Client: The target is a ubiquitin-like domain-containing protein from Percomorphaceae, or possibly one domain of it. Where does my antibody Fv sit on it?

Target: MAVQLKVNGPRGEEKIIDLCDDEEQMKRITVLHLKKKIEHELRIIHDIRMVFRTQTLEESSLLSSYGIKHMSTIQTLLMLPGGHR

Starting Fv: VH: QVQLVQSGAEVKKPGASVKVSCKAFGYTFTYYNLHWVRQAPGQGLEWVGWIDPLMGFTNYAQKFQGRVTMTRDTSISTAYMELSRLRSDDTAVYYCARHDRSLWGFDIWGQGTMVTVSS VL: DIQMTQSPSSVSASVGDRVTIACRASESVSIGLNWYQQRPGKAPQLLIYAASKLHSGVPSRFSGSGSGTDFTLTINSLQPEDFATYYCQQSGISELTFGGGTKLEIK

Consultant: It covers a lysine-rich helix, the following loop and the C-terminal tail. Every structure and outcome here is computed, with each verdict resting on the score of a predicted interface and not on an experiment. H: and L: mark the antibody's heavy and light chains, target residues have no prefix, and numbering is sequential along each chain.

Client: The first mutant pairs H:N33I with L:S91N. H:N33 grazes K36 and I45, while L:S91 hydrogen-bonds to H46. What happens?

Consultant: Predicted binding is essentially unchanged, so the starting Fv remains the parent sequence. H:I33 makes no steady contact, while L:N91 lies against I45 and H46 and keeps a backbone hydrogen bond to H46. The edits may each be neutral, or they may cancel.

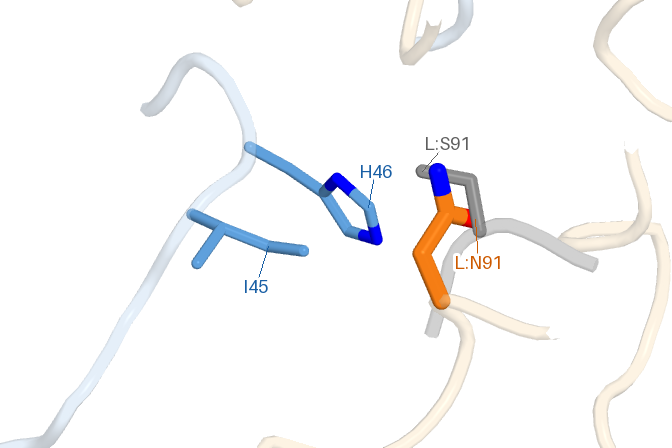
L:S91N beside I45 and H46, with the old side chain gray, the new one orange and target residues blue. These views use one predicted model apiece and draw its polar contacts as dashes; the text counts only contacts that most of the models share.

Client: H:F57 rests against K36, K37 and H40 on the helix. What about H:F57T?

Consultant: Predicted binding is reduced, and the edit is dropped. Threonine reaches only H40, which suggests that a broad ring is needed to cover the lysines' hydrocarbon stems.

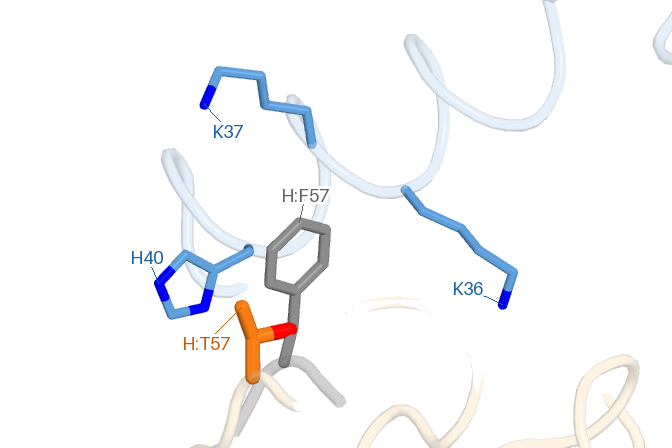
H:F57T with K36, K37 and H40.

Client: Suppose that ring changes through H:F57Y, together with H:S102D, where serine shares a backbone hydrogen bond with G82?

Consultant: This mutant is superior by the score and becomes the parent sequence. Tyrosine preserves the helix contacts, while H:D102 keeps the G82 bond and adds a salt bridge to R85. That charge pair may help, but neither edit can be credited alone.

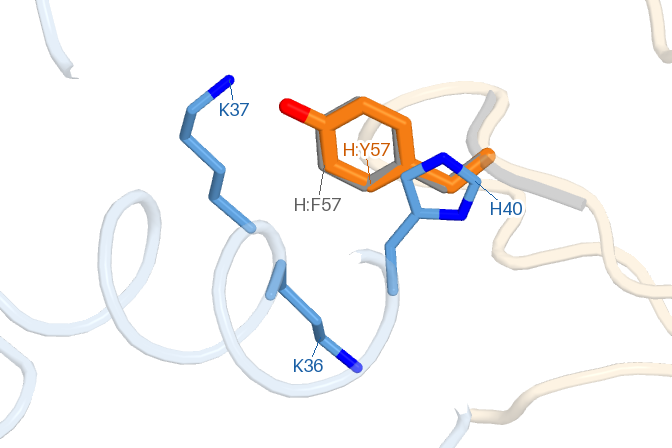
H:F57Y with K36, K37 and H40.

Client: H:N33 has only glancing contact with K36 and I45. How does H:N33R fare?

Consultant: It is predicted to destabilize the complex, so asparagine stays. Arginine gains a salt bridge to E39 and hydrogen bonds to the I44 and I45 backbone, but H:W50 loses I45 and L:S94 loses its bond to R43. The long side chain probably disturbs its neighbors' fit.

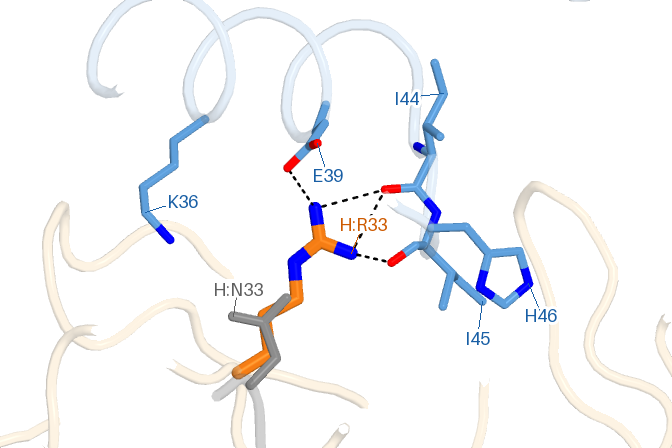
H:N33R among K36, E39, I44, I45 and H46.

Client: L:I93 nestles against R11, I44 and L78, and its backbone pairs with that of I45. What does L:I93V do?

Consultant: The edit is predicted to be harmful and is not kept. Valine merely brushes I45, and H:N59 and H:Y60 lose their contacts with R43. Isoleucine's extra carbon seems to help seat this loop against the target.

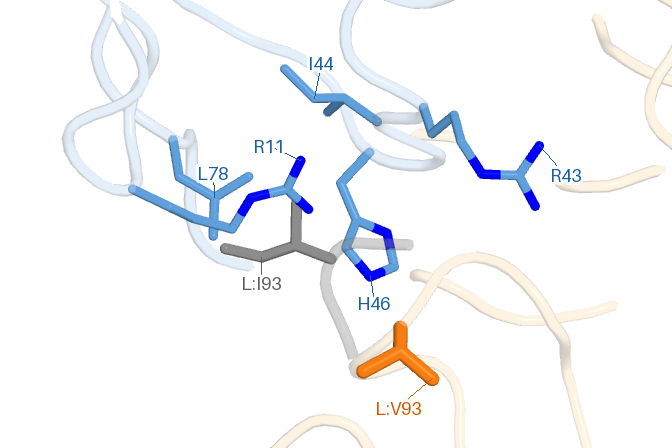
L:I93V with R11, R43, I44, H46 and L78.

Client: Next door, L:S94 hydrogen-bonds to R11 and the R43 backbone. And L:S94W?

Consultant: Predicted binding holds about level, and the parent sequence stands. Tryptophan leans on R43 and I45 but gives up serine's hydrogen bonds. Added nonpolar contact may offset the polar losses.

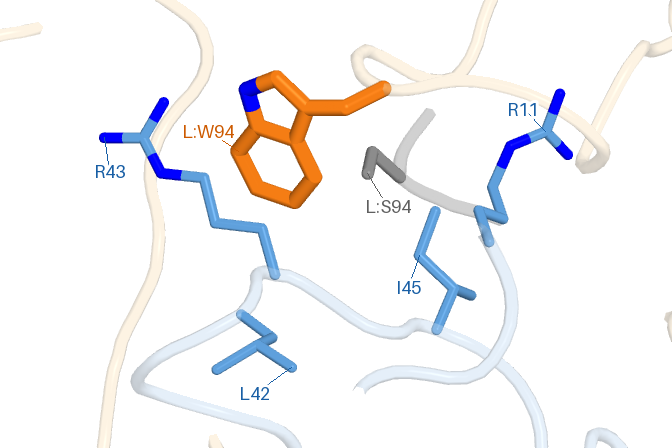
L:S94W with R11, L42, R43 and I45.

Client: H:R101 forms salt bridges with D47 and E59, though near the positive K35 and K36, and H:L103 skims P81. What of H:R101L with H:L103F?

Consultant: The pair is inferior by the score and is set aside. H:L101 still touches D47 but cannot form salt bridges, and H:F103 finds no lasting partner. Lost attraction may outweigh relief from the lysines, although the edits cannot be separated.

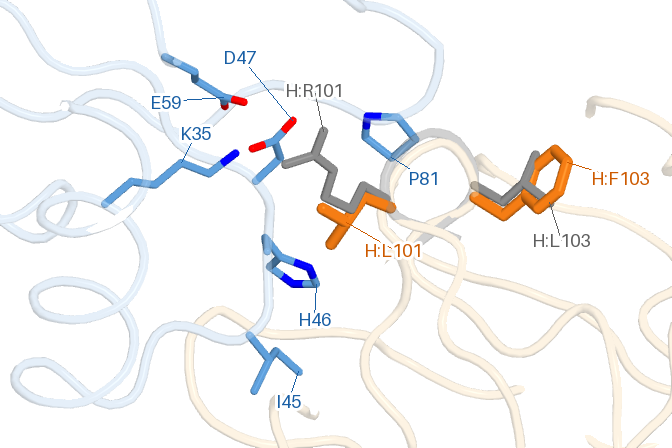
H:R101L and H:L103F with K35, I45, H46, D47, E59 and P81.

Client: H:T58 hydrogen-bonds to H40 through its backbone. What follows from H:T58P?

Consultant: Predicted binding is improved, and proline joins the parent sequence. The backbone bond survives, and H:N59 gains a hydrogen bond to H40, though some contact with R43 and I45 is lost. Proline's restricted backbone may hold the loop in a suitable shape.

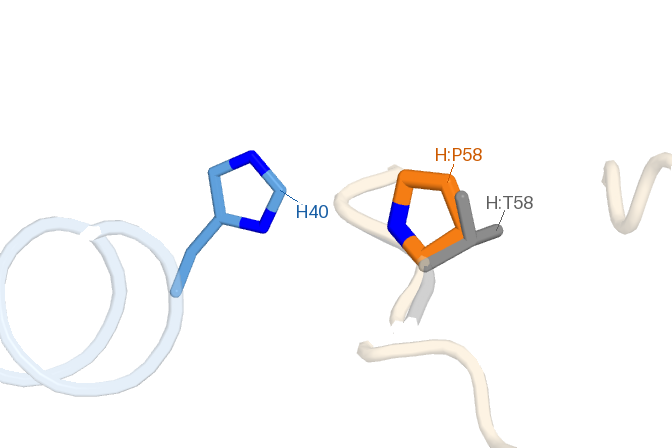
H:T58P beside H40.

Client: H:D52 makes a salt bridge with K36. How does H:D52T compare?

Consultant: It reduces predicted binding, so it is discarded. Threonine still touches K36, but without a charge. The missing salt bridge probably costs more than is gained as H:W50 meets R43 and I44, and H:H99 returns to I45.

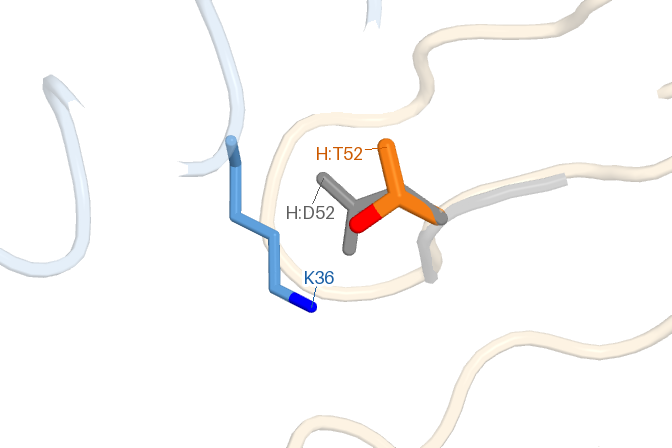
H:D52T beside K36.

Client: And H:D52E, at the same partner of K36?

Consultant: This edit is predicted to stabilize the complex and is carried forward. Glutamate keeps the salt bridge, while H:W50 and H:H99 gain the same contacts as with threonine. Its longer reach may permit that arrangement without sacrificing the charge pair.

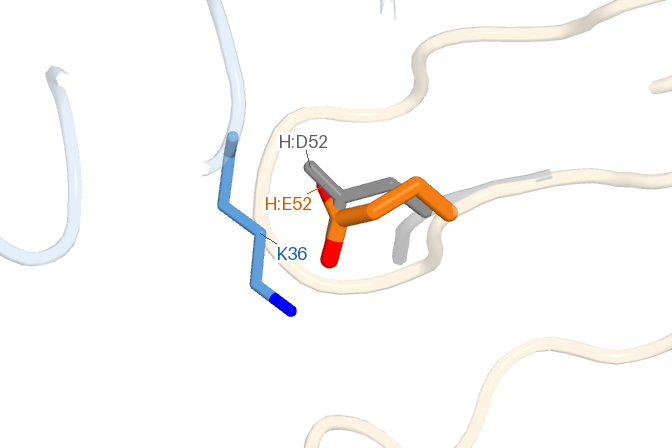
H:D52E beside K36.

Client: H:R101 now pairs with D47, still close to K35 and K36. What does H:R101K give?

Consultant: Little changes in predicted binding, and arginine stays. Lysine touches D47 but forms its salt bridge with E39. A positive side chain here can apparently use different acidic partners.

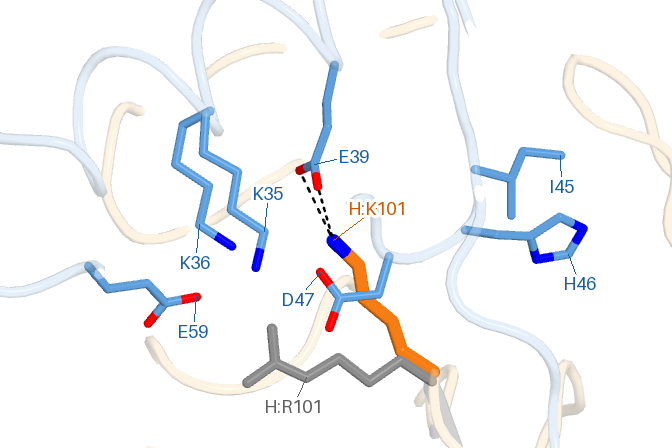
H:R101K with K35, K36, E39, I45, H46, D47 and E59.

Client: H:H99 sits against I45. How about H:H99F?

Consultant: It is predicted to be harmless but offers no clear gain, so the parent sequence is retained. Phenylalanine touches I45 and H46, while H:W104 loses L78. Either ring seems adequate.

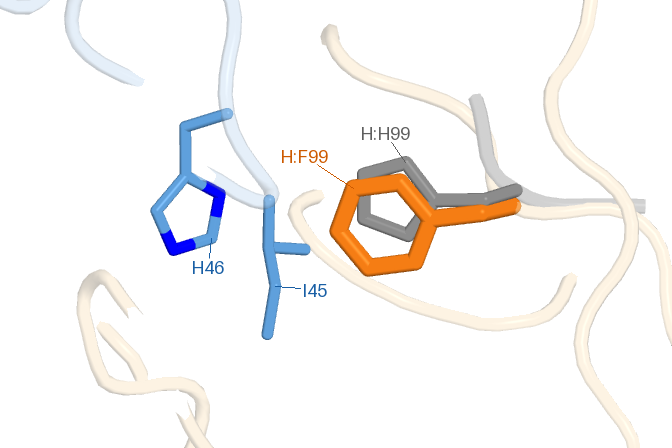
H:H99F with I45 and H46.

Client: H:Y57 spans K36, K37 and H40, and the H:P58 backbone bonds to H40. What if H:Y57T and H:P58S come together?

Consultant: Predicted binding is reduced, and neither is adopted. H:S58 keeps the backbone bond, but H:T57 reaches only H40, and H:N59 loses its bond to that histidine. This echoes H:F57T, though removing proline may also contribute.

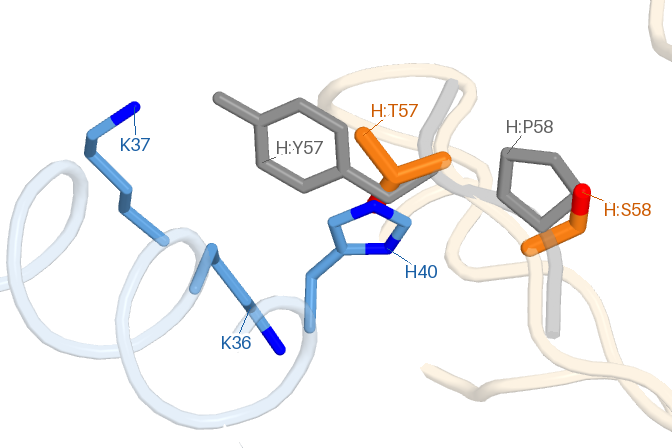
H:Y57T and H:P58S with K36, K37 and H40.

Client: L:L96 also touches I45. Does L:L96I matter?

Consultant: The mutant is about equal by the score, so leucine remains. Isoleucine still meets I45, suggesting that either hydrophobic shape fits.

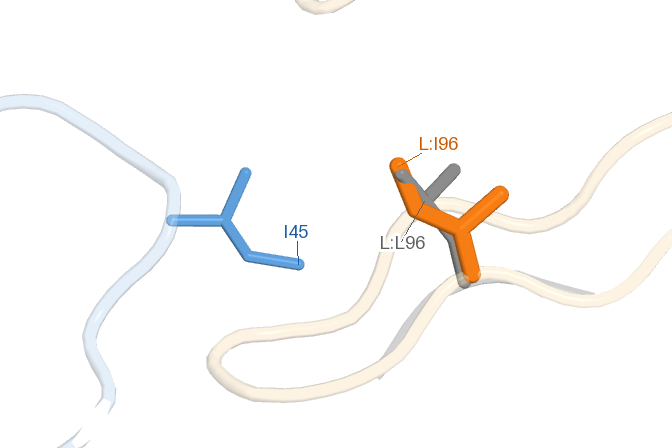
L:L96I beside I45.

Client: H:E52 pairs with K36, and H:D102 has its backbone bond to G82. What about H:E52D with H:D102G?

Consultant: Together they are predicted to be harmful, and the parent sequence stands. Both interactions persist, but H:W50 loses R43 and I44, and H:W104 loses L78. Undoing the glutamate edit could explain the result, and any cost of glycine's flexibility is unresolved.

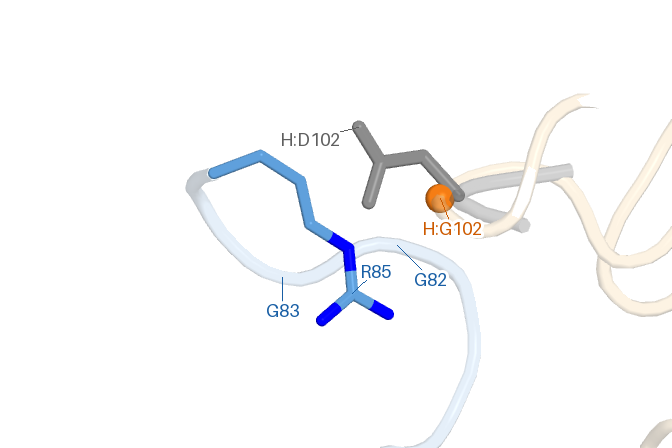
H:D102G with G82, G83 and R85.

Client: Which design comes out best overall?

Consultant: The one carrying H:D52E, H:F57Y, H:T58P and H:S102D. It is far superior to the start by the score, and its interface is predicted with confidence, though real binding is unknown.

Final Fv: VH: QVQLVQSGAEVKKPGASVKVSCKAFGYTFTYYNLHWVRQAPGQGLEWVGWIEPLMGYPNYAQKFQGRVTMTRDTSISTAYMELSRLRSDDTAVYYCARHDRDLWGFDIWGQGTMVTVSS VL: DIQMTQSPSSVSASVGDRVTIACRASESVSIGLNWYQQRPGKAPQLLIYAASKLHSGVPSRFSGSGSGTDFTLTINSLQPEDFATYYCQQSGISELTFGGGTKLEIK

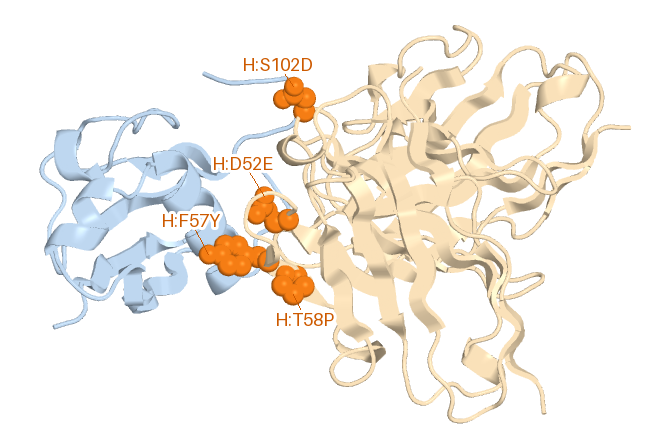
The whole final complex, with the target pale blue, the binder pale orange and side chains that differ from the start as orange spheres.

Client: So what does this target want from a binder?

Consultant: Along the helix, the predictions favor an acid at H:52 for K36, preferably glutamate, an aromatic ring at H:57 across K36, K37 and H40, and proline at H:58.

At the following loop, they favor isoleucine at L:93 against I44 and nearby L78, with H:W47, H:W50, H:H99 and L:L96 surrounding I45. Similar side chains are tolerated at H:99 and L:96, and either arginine or lysine suits H:101 near D47.

At the tail, H:W104 covers L80 and P81 in the model, although no edit tests it. Aspartate at H:102 belongs to the best design, but its R85 salt bridge does not persist and its own contribution is uncertain.

The predictions argue against threonine at H:52 or H:57, valine at L:93, arginine at H:33 and, less certainly, an uncharged H:101. They also suggest caution with new contacts that come at the expense of the existing fit around I45.